# Nanobody substitutions against a cupin

The target is a cupin from Alphaproteobacteria: MKQIAATERIVANYKTAPYKAYIDADGREIPGQSFVQFDDTFPEGAGFTLYRMAPGSSSQPHEHTCHEQFFVIEGEVTDNDGYVYKAGDFVLLKTGTQHFSTTEKGATLVVFVRELERNL

The starting nanobody, numbered sequentially along its chain: QVQLQESGGGLVQAGGSLRLSCAASGSLSSIYVMGWYRQAPGKQRELVAAILSSGRAPYANSVKGRFTISRDNAANTVYLQMNSLKPEDTAVYYCNVLDRPGSDRADAYWGQGTQVTVSS

Predicted complex (target, then binder):
């Protein structure tokens, strides 16, 4: 059994991770949205990511082109229909769902999507 | 109970402007999000624009640059300034309010709708 090489292990804590600004498919920076993606075998913004929403921010209205799964690590997220996701919630949004999400106090999530969403 | 009073709809020529207003009243705790949706005949209701208490305002891509949402928090009133109107903007426009009585709940309210008709 060989040892894990230094370049084969990438680790960050969600509190201190190197979040970068989220740039959507239209080349627009989404205010208050940032993420960390280690796995570059997925398109930028896809795969398994840490995602941070600043207080008072919202996502762009969008449609999911695949299933989205996410886990709320910290804070809360409110969908435009009034549903509130709380810390500890593990969530599936099926392909074709459309929404935008908001946060009053900020939130940190783990998100998995196979491909990018479509802006509406 | 909560009441949403919409106004400002009507008939306008393509390229024209309209301003929609919606005043919220009644048993409201903390209005978090105010916004506008629209529904054309034979289509699903779609988001037009929303505005959070933080001032963040997500727009549908189809209206960006043409429509401006604003709110008067003292009057619990949301406005939609619609410029450069197109026939495809013809729809019933619905006011929507998310009231947030607590950190784990948001209650959604809807207006009765106001018709906007854009003639070519």
């Amino acid at each position: 059994m060989k040892q894990i090489a230094a370049t084969e292990r990438i680790v960050a804590n969600y509190k201190t991770a190197p979040y970068k600004a989220y740039i959507d498919a239209d080349g627009r920076e989404i205010p208050g949205q940032s993420f960390v993606q280690f796995d570059d075998t997925f398109p930028e913004g896809a795969g398994f990511t840490l995602y941070r929403m600043a207080p008072g921010s919202s996502s762009q209205p969008h449609e999911h082109t695949c299933h989205e799964q996410f886990f709320v690590i910290e804070g809360e997220v409110t969908d435009n229909d009034g549903y509130v996701y709380k810390a500890g919630d593990f969530v599936l949004l099926k392909t074709g769902t459309q929404h935008f999400s908001t946060t009053e106090k900020g939130a940190t999530l783990v998100v998995f999507v196979r491909e990018l969403e479509r802006n509406l | 109970q909560v009441q949403l009073q919409e106004s400002g709809g009507g008939l306008v020529q393509a390229g024209g402007s309209l301003r929609l207003s919606c005043a919220a009243s009644g048993s409201l705790s903390s209005i978090y999000v105010m916004g506008w949706y629209r529904q054309a005949p034979g289509k699903q209701r779609e988001l037009v624009a929303a505005i959070l208490s933080s001032g963040r305002a997500p727009y549908a891509n189809s209206v960006k640059g043409r429509f401006t949402i604003s709110r008067d928090n003292a009057a619990n009133t949301v406005y939609l300034q619609m410029n450069s109107l197109k026939p495809e903007d013809t729809a019933v426009y619905y006011c929507n309010v998310l009231d947030r009585p607590g950190s784990d709940r948001a209650d959604a309210y809807w207006g009765q709708g106001t018709q906007v008709t854009v003639s070519s």

All structures and binding effects here come from computer prediction, and none from laboratory measurement.

## The CDR3 and CDR1 loops

What does D104F/R105K in the binder's CDR3 do to the starting design?

Prediction: The mutant is predicted to bind far more weakly, so the starting design remains the reference, the best design so far. Binder D104 rests against target K86, while R105 only grazes target V84. The mutant has no reliable modelled placement. Removing an acid beside a lysine may hurt, but the substitutions cannot be judged separately.

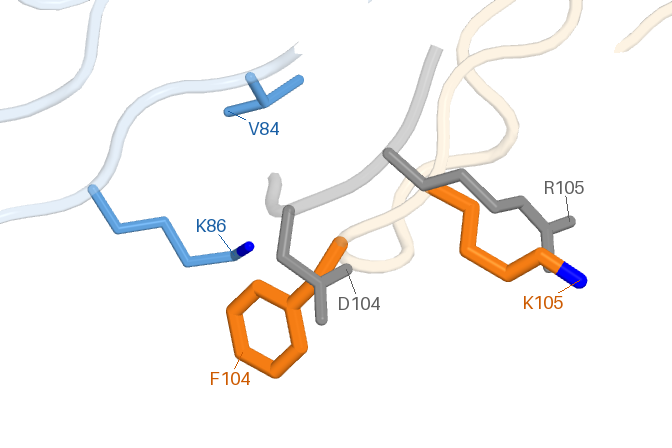
D104F/R105K is overlaid on the earlier pose near target V84 and K86, with old side chains gray, new ones orange and target residues blue. The close-ups each come from a single predicted structure, whose polar contacts are dashed; some don't hold up in repeat predictions, and the text doesn't count them.

How does Y32H in CDR1 fare?

Prediction: The predicted effect is positive, and Y32H enters the reference. The tyrosine lies against target T78, T102 and E104, hydrogen-bonding to T102 and to the backbone of T103 and E104. Histidine keeps the T102 bond and the E104 packing. Its smaller ring may suit this polar patch better, despite the lost contacts.

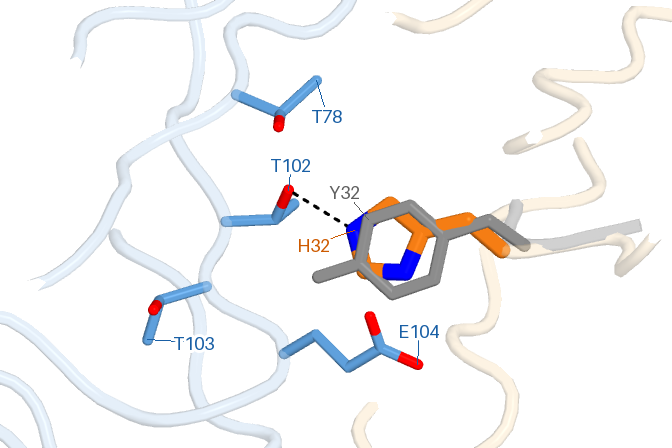
Y32H is shown with target T78, T102, T103 and E104.

## Around the target's strands

What follows from V33Q/S54L, in CDR1 and CDR2?

Prediction: The predicted effect is strongly negative. Binder V33 scarcely reaches target F100 and T102, whereas glutamine meets F100 and bonds to the target's N80 backbone. Binder S54 sits against target G56 and hydrogen-bonds to its backbone, which leucine's side chain cannot do. That loss may outweigh the gains, though neither substitution is tested alone.

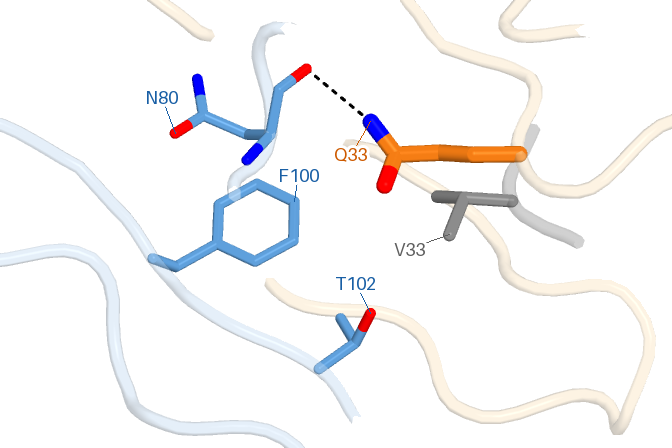
V33Q is shown with target N80, F100 and T102.

What about S54D/L98F, in CDR2 and CDR3?

Prediction: This mutant is expected to bind much more weakly, and the model cannot place it with confidence. In the reference, binder S54 bonds to target G56, and L98 packs against target N80 and G82. A charge beside the backbone or a bulky ring against the glycine could each be responsible.

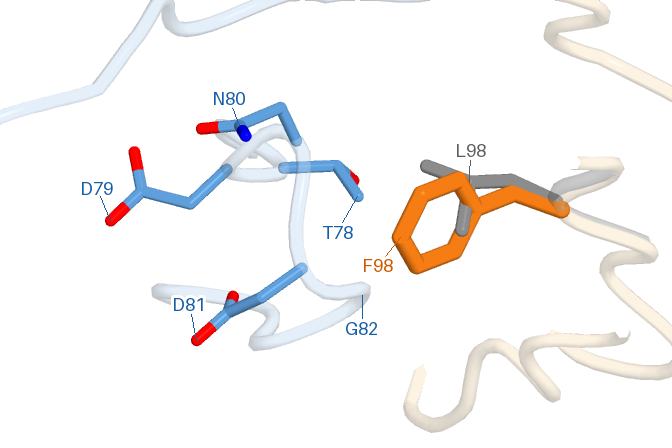
L98F is overlaid on the earlier pose beside target T78, N80 and G82.

How does the binder respond to H32T/A50L, in CDR1 and CDR2?

Prediction: It is predicted to bind far more weakly. Binder H32 bonds to target T102 and A50 lies against target F100, but no dependable arrangement emerges for the mutant. Threonine may be too short, leucine too large, or both.

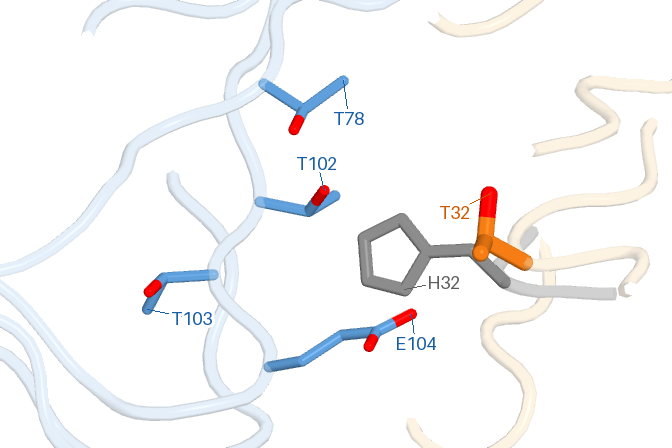
H32T is shown with target T78, T102, T103 and E104.

What does L98H do on its own?

Prediction: The predicted effect is strongly negative, with no trustworthy model of the complex. Together with the mutant containing L98F, this suggests that the surface at target N80 and G82 suits leucine better than a rigid ring.

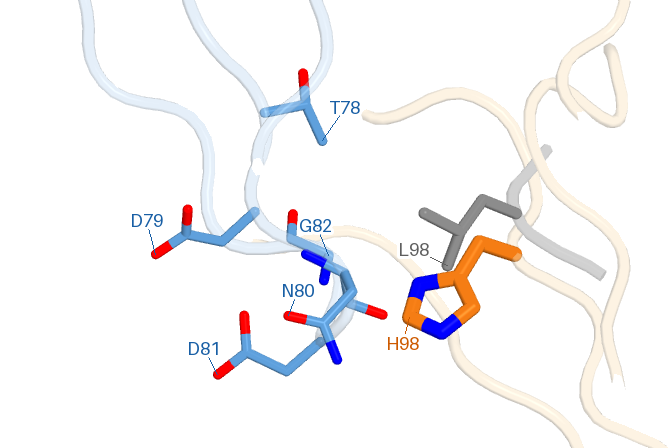
L98H is shown with target T78 and D79 through G82.

What happens with V33L in CDR1?

Prediction: Predicted binding is essentially unchanged, and the reference keeps valine. Leucine reaches further, settling against target N80 and F100. Elsewhere, binder D104 gains a salt bridge to target K86 while binder R100 loses its bridge to target E104. The added packing brings no evident benefit.

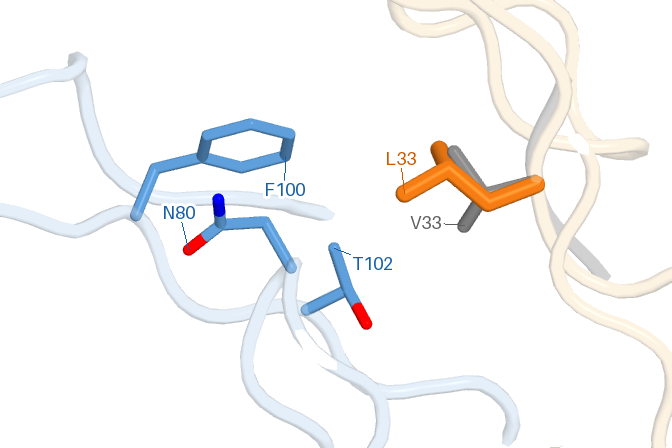
V33L is shown with target N80, F100 and T102.

## CDR2 and neighbouring CDR1

Does Y59F in CDR2 alter binding?

Prediction: The predicted effect is neutral, so tyrosine stays. Both residues hydrogen-bond to target Q60 through their own backbone, which probably makes the hydroxyl dispensable.

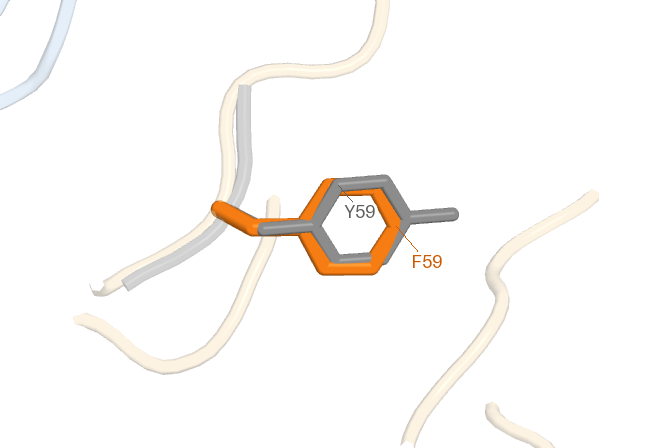
Y59F is shown with no target residue close enough to be drawn.

How does V33M compare with the reference?

Prediction: It is expected to bind about as tightly, and is not kept. Like leucine, methionine reaches target N80 and F100, while binder L52 loses touch with target S58 and binder D104 with target K86. Position 33 seems to tolerate longer nonpolar side chains without rewarding them.

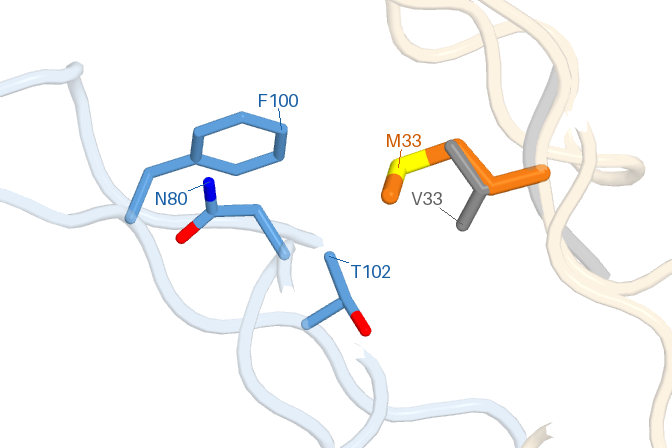
V33M is shown with target N80, F100 and T102.

What is the effect of P58L in CDR2?

Prediction: The mutant is predicted to bind more weakly. The binder's proline rests on target P61 and F100, and leucine retains only F100. Binder S54 also lets go of target G56, and binder L52 of target S58, suggesting that the longer side chain displaces the loop.

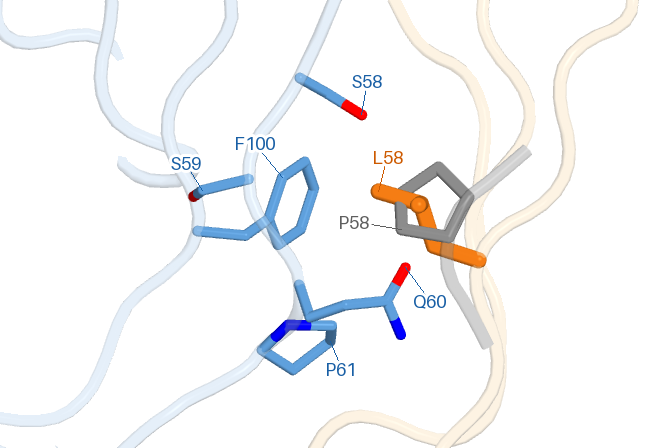
P58L is shown with target S58 through P61 and F100.

## CDR3 and CDR2

What does P101S in CDR3 do?

Prediction: The predicted effect is positive, and P101S joins Y32H in the reference. Neither proline nor serine makes lasting contact with the target. However, binder D104 gains a salt bridge to target K86, binder A106 pairs backbones with target G82, and binder H32 bonds to target E104. Binder R100 gives up its bonds to target T78 and E104. Removing proline's constraint may let CDR3 settle more favorably along the target strand.

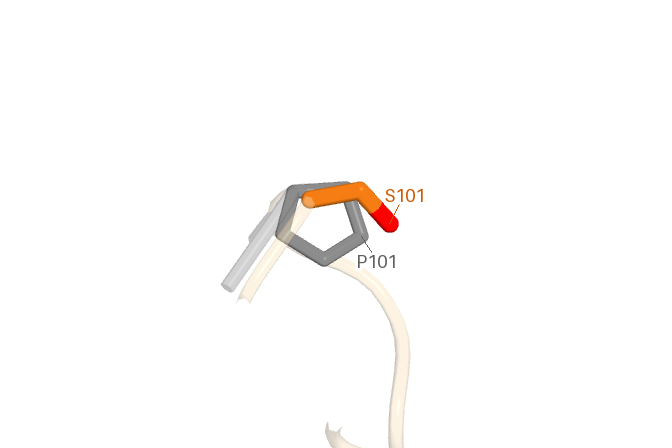
P101S is shown with no target residue close enough to be drawn.

How does R56Y/P58V in CDR2 fare?

Prediction: This mutant is predicted to bind more tightly and becomes the reference. Binder R56 lies against target P31 and S57 and hydrogen-bonds to target S58. Tyrosine packs against all of these and bonds to the backbone of P31 and S58. Binder V58 preserves the contact with target P61 that leucine loses, along with F100. Binder Y59 and N61 lose their bonds to target Q60 and R28, respectively. The ring's broad face may explain the gain, but the credit belongs to the pair.

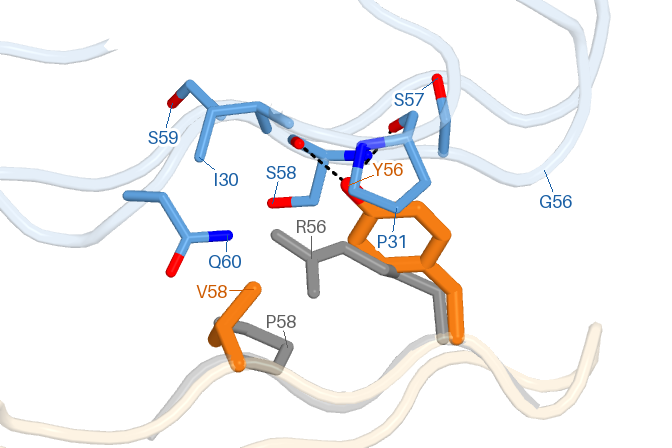
R56Y/P58V is shown with target I30, P31 and G56 through Q60.

What comes of L52F/A106V, in CDR2 and CDR3?

Prediction: The predicted effect is strongly negative, and the binder's position becomes uncertain. In the reference, binder L52 fits against target S57, S58 and T102, and A106 lies close against target G82. Both substitutions add bulk, so crowding at either site is plausible.

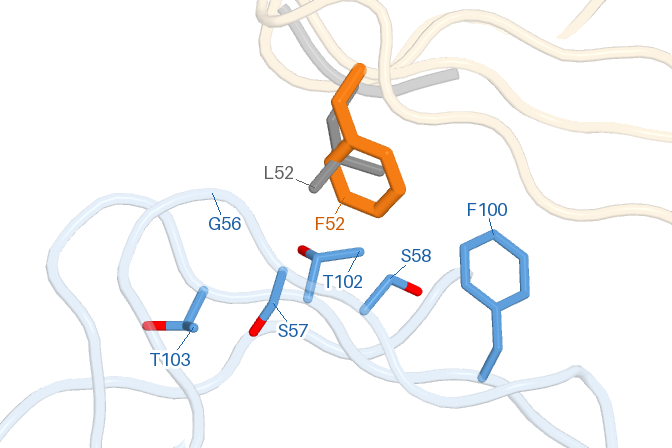
L52F is shown with target S57, S58, F100 and T102.

And A106P alone?

Prediction: It is expected to bind more weakly. Proline still touches target G82 but loses alanine's backbone hydrogen bond to it, and binder S103 loses its backbone bond to target K86. Proline has no amide hydrogen to donate, which probably disrupts the pairing with this strand.

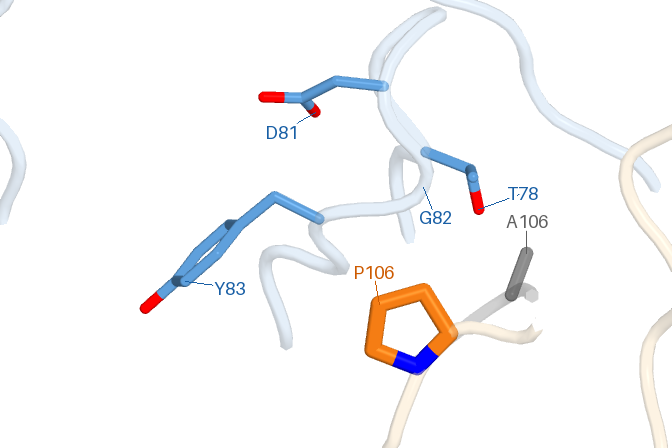
A106P is shown with target T78, D81, G82 and Y83.

## The CDR2 face

What does A50T do?

Prediction: The mutant is predicted to bind far more weakly. Threonine touches target F100 just as alanine does, but binder V33 loses F100, H32 loses target T78, and framework Y37 loses its bond to target N80. As the mutant containing A50L also hints, extra bulk here may push the surfaces apart.

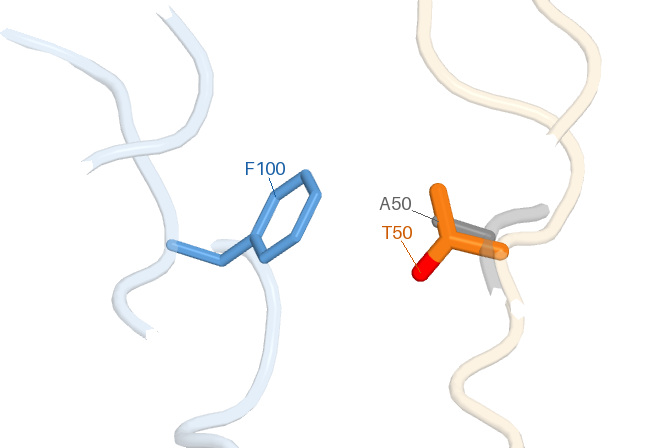
A50T is shown with target F100.

How does Y56S/D104I, in CDR2 and CDR3, compare?

Prediction: The predicted effect is strongly negative. Serine merely brushes target G56 and S58, giving up tyrosine's packing and hydrogen bonds. Isoleucine cannot replace aspartate's salt bridge to target K86, and binder N61 loses a bond to target D26. Either substitution could account for the decline.

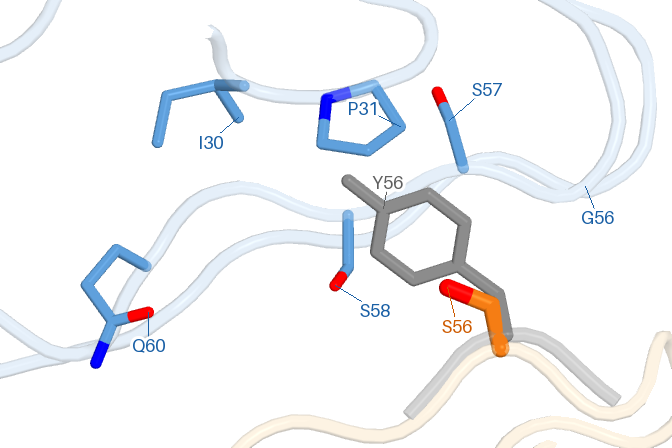
Y56S is shown with target P31, G56, S57 and S58.

## What this target wants from a binder

The best design carries Y32H/R56Y/P58V/P101S and is predicted to bind far more tightly than the start, with a confidently modelled interface: QVQLQESGGGLVQAGGSLRLSCAASGSLSSIHVMGWYRQAPGKQRELVAAILSSGYAVYANSVKGRFTISRDNAANTVYLQMNSLKPEDTAVYYCNVLDRSGSDRADAYWGQGTQVTVSS

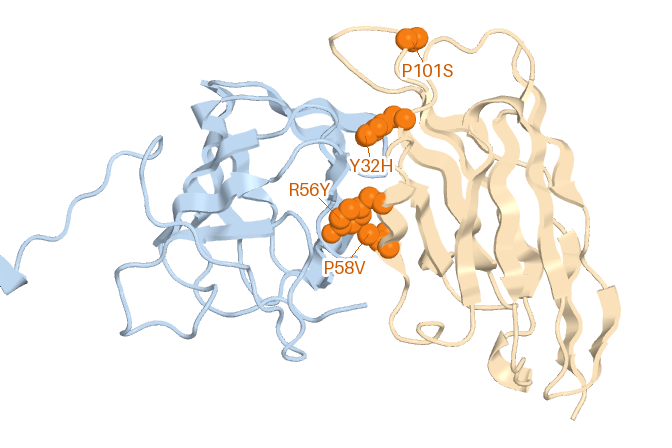
The final complex shows the target in pale blue and the binder in pale orange, with side chains that differ from the start as orange spheres.

Around target F100 and P61, the predictions favor a close nonpolar fit from binder V33, L47, A50 and V58, with position 50 kept small. Beside the target's G56–S58 strand, they favor binder L52 for packing, and S54 and Y56 for hydrogen bonds to the backbone, although these positions are only changed in pairs. Histidine at binder position 32 suits the polar patch at target T102 and E104.

In CDR3, the predictions favor leucine at 98, serine over proline at 101, and alanine at 106 with its backbone free to pair with target G82. The best design also has salt bridges from binder R100 to target E76 and from binder D104 to target K86, whose separate worth is untested.

The models argue against rings at binder position 98, larger residues at 50, leucine at 58 and proline at 106. Longer nonpolar side chains at 33, or removal of the hydroxyl at 59, bring no predicted gain.